Engineer: This site mixes greasy helix surfaces, exposed strand backbone and charged side chains, so a binder has to cover the first without leaving the polar groups unpartnered. The target is a DUF4303 domain-containing protein from Paenibacillus, and the binder is a 65-residue minibinder.

Target sequence: MKPTQEIEALTAEIADVARTSFRTLFENGERYYYCTLFTTGEGHAPSISAWSWEALEREAARQGEESGTPGSTIAELIKWSYADSPYCCFRDENFDDVKQLFMEVLPLRNLKLTNGIVNLIRG

Starting binder: MKKELKKLRFLLQFQVRGPETAEEAEEAIDILESYPYEEIETDEEEEKAYEELEKRIEEFLKKNQ

This is the structural model for those sequences.
């Protein structure tokens, strides 16, 4: 298989896994307002994260009780943070097939592959 | 291979605000997959980065065939 065909297949697999993962997560019936696919750029397999309004309220309340800070203040701080979500890395094992490529190719940290378009889709 | 790498890069860092259903999230991924990435201009530094990545991917695939 040609290298370009390998990259195309990898991209399609990542997109399909992301679709399946979000579909599974969204079955819990919560109202979502944010979803993302991300990588650290350090050779880790990509992961998904998401926030629902229900999850934000629960996590903000939990952190507020623990810290003494009002939950509404915490919610605004973490509202768009993929890493703070209890759904961060949902079904990470689904990305295992791409892990070897990321672990062996992307450790070349002087490549600026993490700069790109974010928030591309509205509507 | 540059077109394919641009597509992979942008897919790996998408963020969508406002999807309420899995179908809306899936539609966002479809739009990213169909985007005309070959028409996006790149600067000289980005061109060099893509060239180096292409070389390393080709080397990786040869070693693992």

Analyst: Every structure and outcome here is computed, with nothing made or measured. In the starting model, the binder's first helix lies along a target helix, its strand pairs with a target strand, and its other two helices flank them.

Engineer: Is K7→T in the binder's first helix harmful or helpful?

Analyst: Very harmful, the prediction says. Binder K7 rests against target T11, and with threonine no reliable bound arrangement emerges. The shorter, branched side chain may lack the reach, and it suits a helix less well.

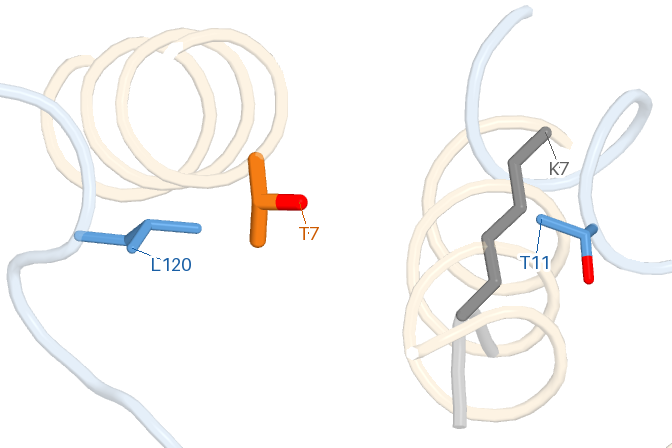
K7→T overlaid on the earlier pose near target T11 and L120, with the old side chain gray, the new one orange and target residues blue. Only one of the repeated predictions is pictured each time, with dashes for its possible hydrogen bonds; some don't hold up in repeat predictions, and the text doesn't count them.

Engineer: Is binding worse or better with E4→N + V16→H?

Analyst: Much worse, as modelled. Binder E4 touches target T4, I7 and E8, while V16 in the strand shares a backbone hydrogen bond with target C35. Asparagine removes a like-charge pairing with E8, yet the candidate has no dependable pose. Either change could be responsible.

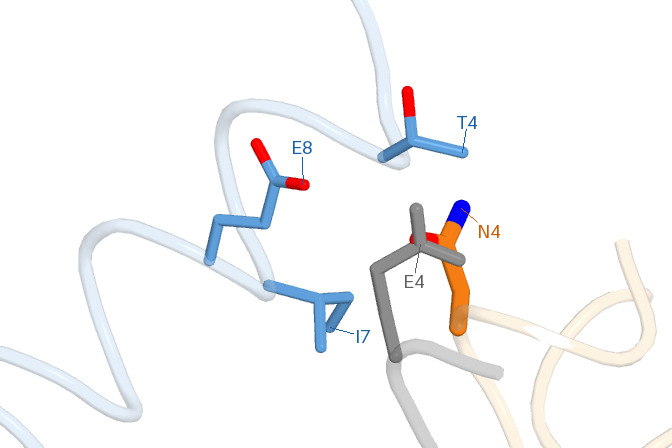
E4→N overlaid on the earlier pose, with target T4, I7 and E8.

Engineer: Is F14→V likely to hurt the interaction?

Analyst: Yes, it is expected to hurt badly. Binder F14, in the loop before the strand, sits against target F22, T36 and L37 and hydrogen-bonds through its backbone to the latter two. With valine, the binder cannot be placed reliably. The backbone groups remain, so perhaps the ring helps hold them in position.

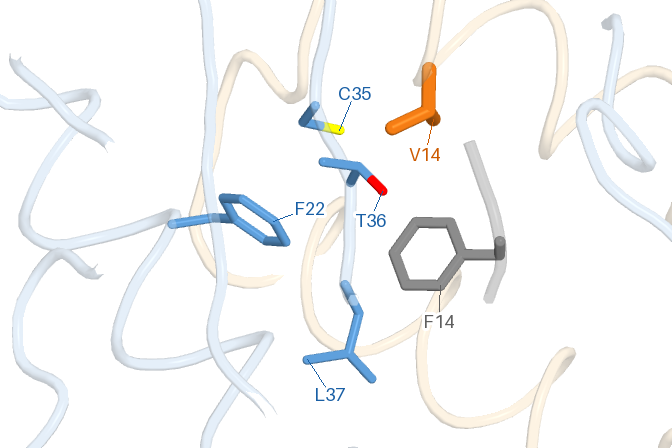
F14→V overlaid on the earlier pose, with target F22, C35, T36 and L37.

Engineer: What's the verdict on I29→Y?

Analyst: Unfavourable, with far weaker predicted binding. I29, in the binder's second helix, nestles among target A15, A18, R19 and F22. The tyrosine version finds no convincing fit, possibly because its ring is too bulky for that space.

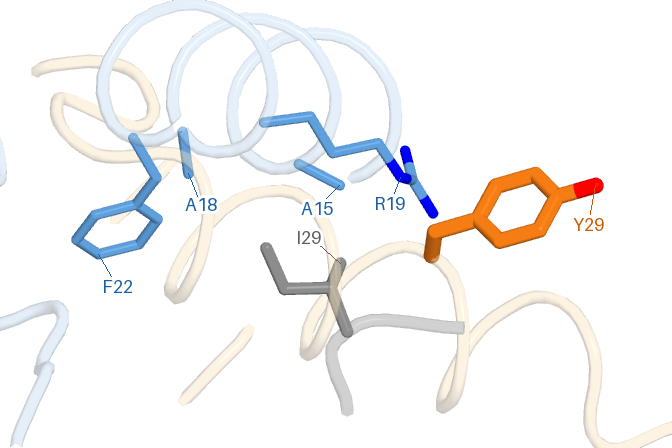
I29→Y overlaid on the earlier pose, with target A15, A18, R19 and F22.

Engineer: Is the binder improved by L12→W + F14→Y?

Analyst: It appears not; computed binding worsens sharply. Binder L12, in the first helix, meets target P46 and F102, and F14 lies on the patch around target L37. Both side chains grow and gain a polar group, and the pose becomes uncertain. Crowding is plausible, but neither change can be singled out.

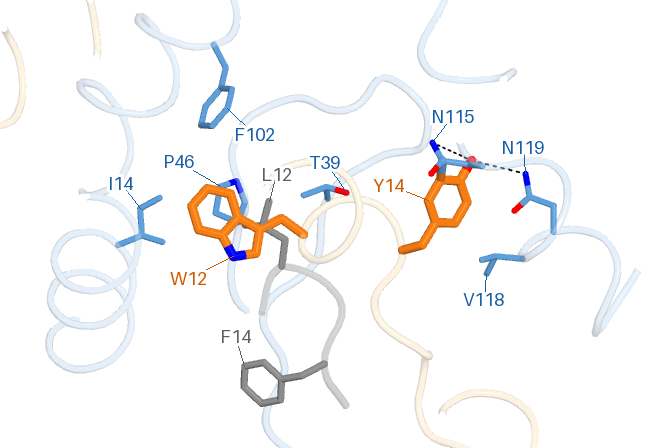
L12→W + F14→Y, with target residues including I14, P46, F102 and V118.

Engineer: Does binding go down after I29→V?

Analyst: Yes, steeply in the prediction, again without a trustworthy pose. Valine is just one carbon shorter and may leave target A15, A18 and F22 poorly covered. With tyrosine also faring badly, I infer that this position needs a close match in size and shape.

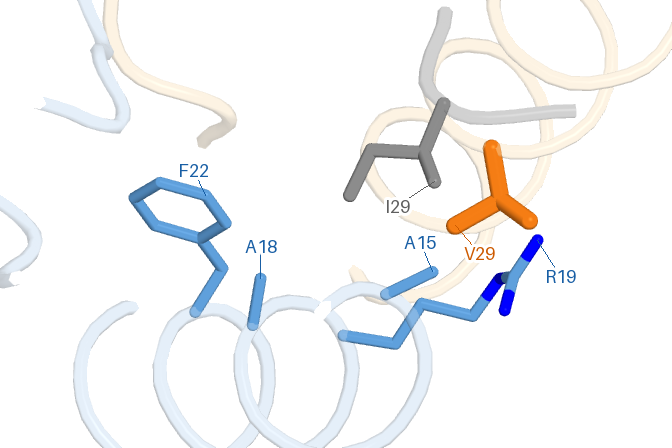
I29→V overlaid on the earlier pose, with target A15, A18, R19 and F22.

Engineer: Is F14→R + R56→N harmful or helpful?

Analyst: Harmful, going by the model, which gives no clear placement. Arginine would bring a charge to the greasy surface of target F22 and L37, whereas R56 in the binder's third helix only grazes target V105. That makes position 14 the likelier cause, though the pair cannot prove it.

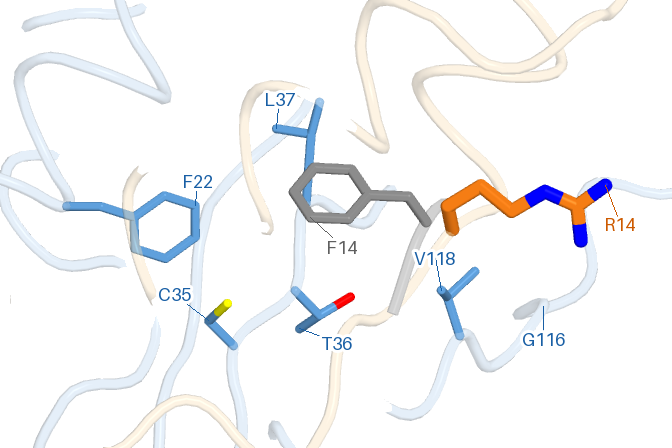
F14→R, with target residues including F22, T36, L37 and V118.

Engineer: Is binding worse or better with E20→Q + E24→Q?

Analyst: Far better, by prediction, and this becomes the current lead. Binder E20, in the loop after the strand, only brushes target R31 and Y32. Q20 settles against target F26, Y32 and C35, adding a backbone hydrogen bond with Y32. In the second helix, E24 has no lasting contact, while Q24 meets target R122. Binder L12 also gains a backbone hydrogen bond with target F38. Neutral amides are cheaper to bury than carboxylates, which may explain the closer fit, but the credit belongs to the pair.

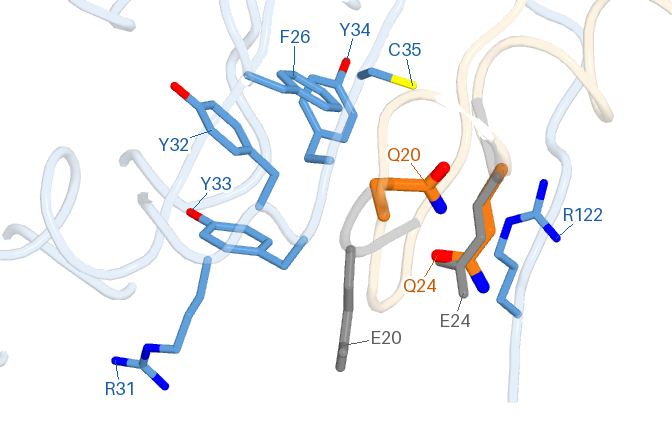
E20→Q + E24→Q, with target residues including F26, Y32, C35 and R122.

Engineer: Is M1→D + L8→M likely to hurt that lead?

Analyst: Yes, weaker binding is expected. At the binder's tip, M1 lies against target P3 and T4, whereas D1 has only a backbone hydrogen bond to T4. In the first helix, M8 keeps leucine's contact with target T11 and also reaches L10 and L106. The pose moves, however, and binder L12 loses its bond to target F38 while Q20 stops leaning on target Y32. Those losses may outweigh the gains.

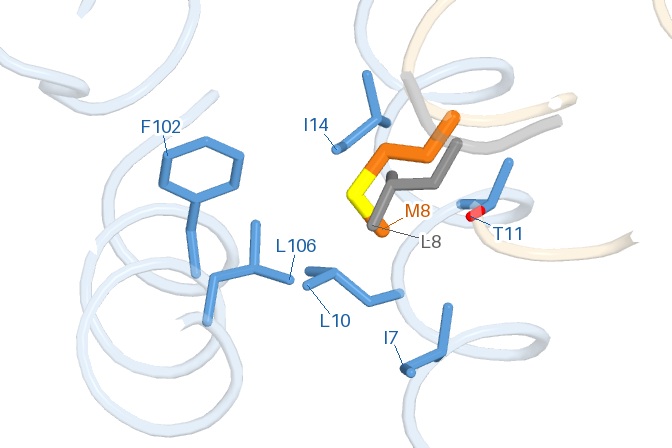
L8→M, with target residues including L10, T11 and L106.

Engineer: What's the verdict on F14→W + G18→S?

Analyst: Strongly unfavourable for modelled binding. Binder W14 keeps the hydrogen bonds and the contact with target L37, and adds target F22 and V118. S18, just past the strand, keeps glycine's backbone bond with target Y33. Yet binder Q20 comes away from target F26 and Y32, and the L12 bond goes. The larger ring or the less flexible loop could be disturbing the strand's ends.

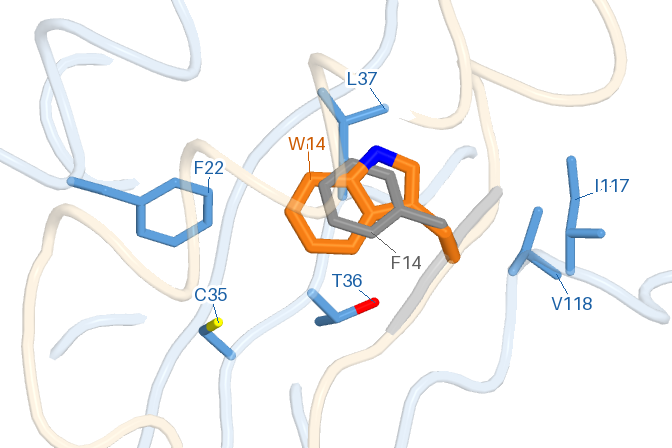
F14→W, with target residues including F22, T36, L37 and V118.

Engineer: Is the current lead improved by E46→L?

Analyst: It appears not; predicted binding falls a long way, and no firm pose remains. E46, in the binder's third helix, only skims target K112, T114 and N115. Its charge might matter near that lysine, but such light contacts don't explain so large a loss.

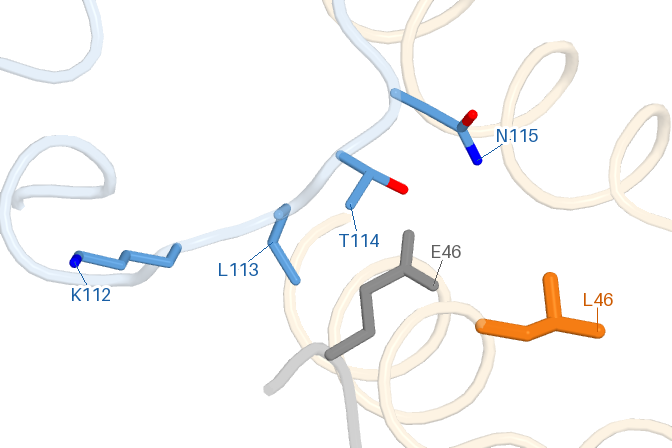
E46→L overlaid on the earlier pose, with target K112, L113, T114 and N115.

Engineer: Does binding go down after E26→Y?

Analyst: Yes, the computed drop is large. From the binder's second helix, E26 lies against target R19 and forms a salt bridge with target R23. Tyrosine touches both arginines but cannot offset their charge, which probably matters. Nearby, binder Q20 loses target F26 and binder A25 loses target F22.

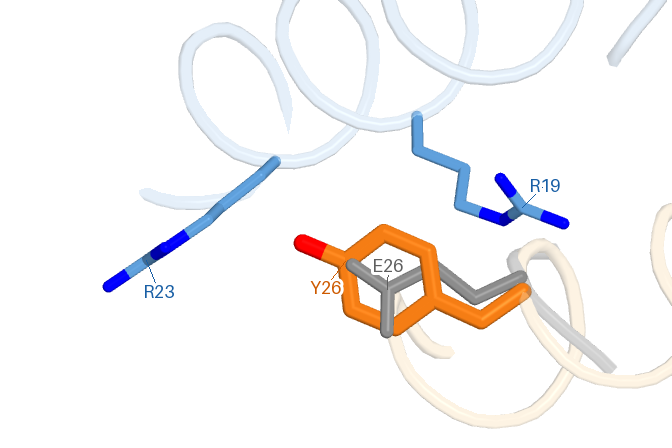
E26→Y, with target R19 and R23.

Engineer: Is A25→V harmful or helpful?

Analyst: Helpful, according to the prediction, so it joins the two glutamines in the current lead. In the binder's second helix, A25 reaches only target F22, while valine also touches target F26 and C35. Its extra methyl groups seem to fill a hydrophobic gap. The pose shifts, drawing binder I29 off target A15 and A18 and breaking the L12 bond to target F38, so that bond is apparently dispensable.

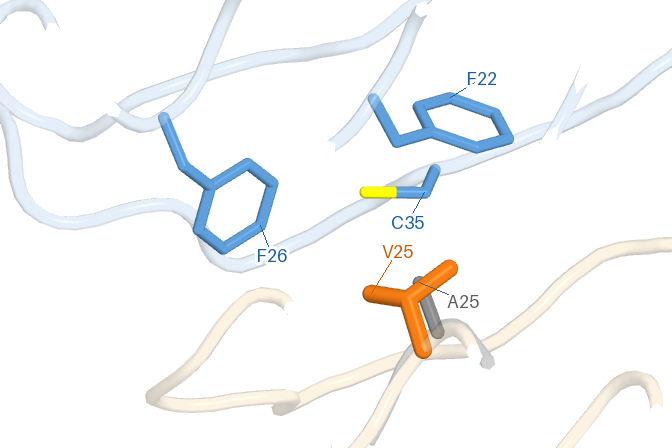
A25→V, with target F22, F26 and C35.

Engineer: Is binding worse or better with D30→T?

Analyst: Neither; it is essentially unchanged in the model, and the lead keeps D30. This second-helix aspartate forms a salt bridge with target R19, which threonine replaces with a hydrogen bond. A neutral partner may suffice because binder E33 also pairs with that arginine.

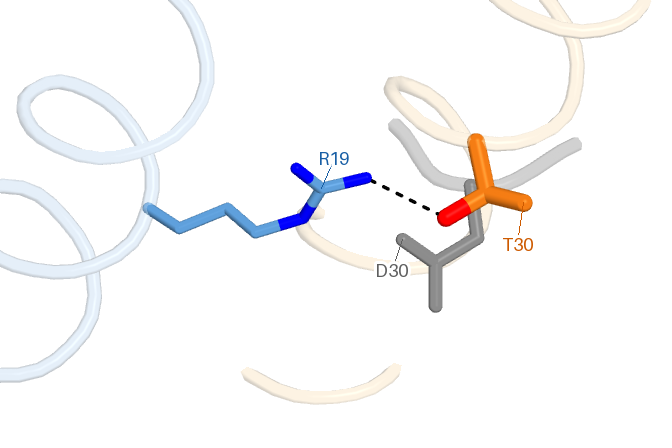
D30→T, with target R19.

Engineer: Is L11→K likely to hurt the interaction?

Analyst: Yes, it is predicted to hurt severely. L11, in the binder's first helix, fits among target T11, I14, A15 and L37. Lysine retains only T11, the pose changes, and binder M1 loses target P3 and T4. Burying a charge in that largely nonpolar pocket is probably too costly.

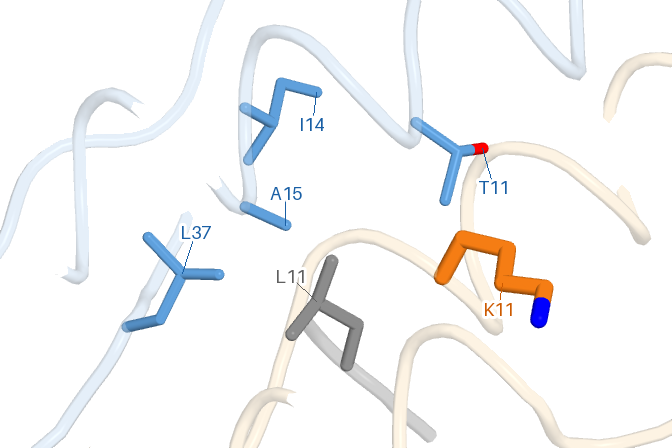
L11→K, with target T11, I14, A15 and L37.

Engineer: What's the verdict on L11→R?

Analyst: Unfavourable, with much weaker binding expected. Arginine keeps target T11 and forms a salt bridge with target E8, but gives up I14, A15 and L37 as the binder moves. As with lysine, the pocket loses its leucine, and the new ion pair seems unable to compensate.

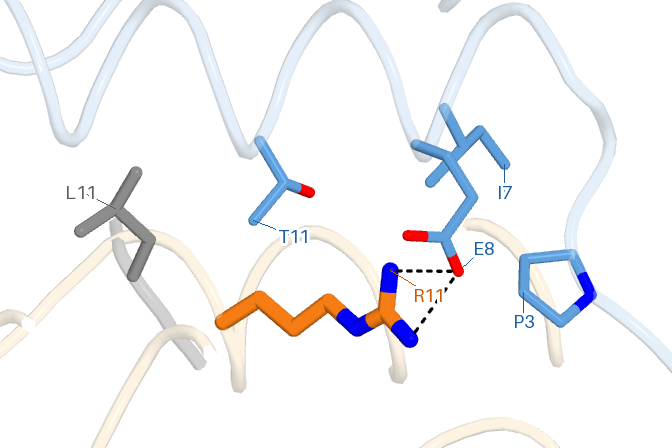
L11→R with the old binder overlaid on the new pose, beside target P3, I7, E8 and T11.

Engineer: Is the current lead improved by E27→K?

Analyst: It appears not; predicted binding barely moves, and the lead stands. Neither side chain at this spot in the binder's second helix keeps contact with the target, which presumably explains why reversing the charge matters so little.

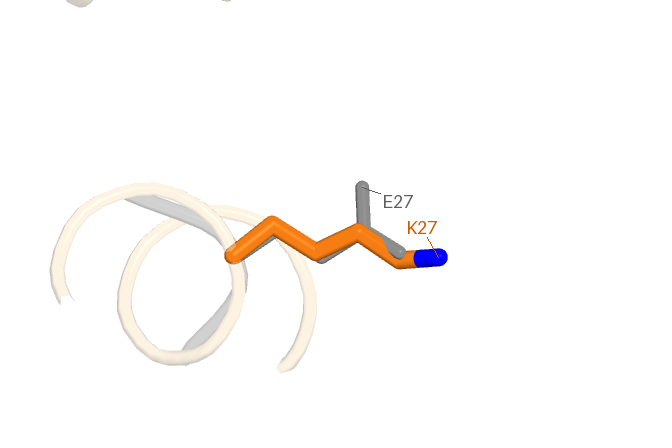
E27→K, with no target residue near enough to be drawn.

Engineer: Which design comes out best overall?

Analyst: The one carrying E20→Q + E24→Q + A25→V, which has a confidently modelled interface and is predicted to bind far better than the start.

Final binder: MKKELKKLRFLLQFQVRGPQTAEQVEEAIDILESYPYEEIETDEEEEKAYEELEKRIEEFLKKNQ

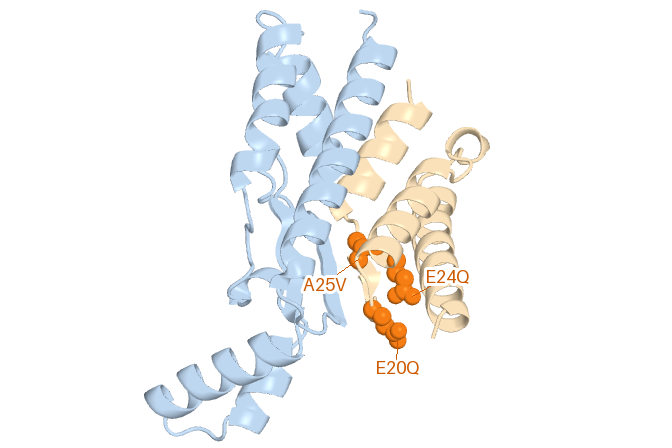
The final complex, with the target pale blue, the binder pale orange and the changed side chains as orange spheres.

Engineer: So what does this target want from a binder?

Analyst: The predictions favour well-fitted hydrophobic side chains around a paired strand. Binder L11 fills the pocket by target I14 and L37, F14 lies on L37, and V25 covers target F22, F26 and C35. Binder F14, V16 and G18 make backbone hydrogen bonds to target L37, C35 and Y33. Isoleucine is preferred at binder position 29 over both valine and tyrosine.

On the polar side, they favour an acid at binder position 26 facing target R23, while position 30 can meet target R19 with an acid or a hydroxyl. Glutamines at binder positions 20 and 24 are preferred as a pair, though their direct contacts do not persist in the final model. Binder K7 and E46 are best retained, for less obvious reasons, and position 27 accepts either charge.

The predictions argue against a positive charge at binder position 11, shrinking F14 and trading E26's salt bridge for an aromatic ring. They also warn against judging a change by its added contacts alone, since a local gain can come with a poorer fit elsewhere.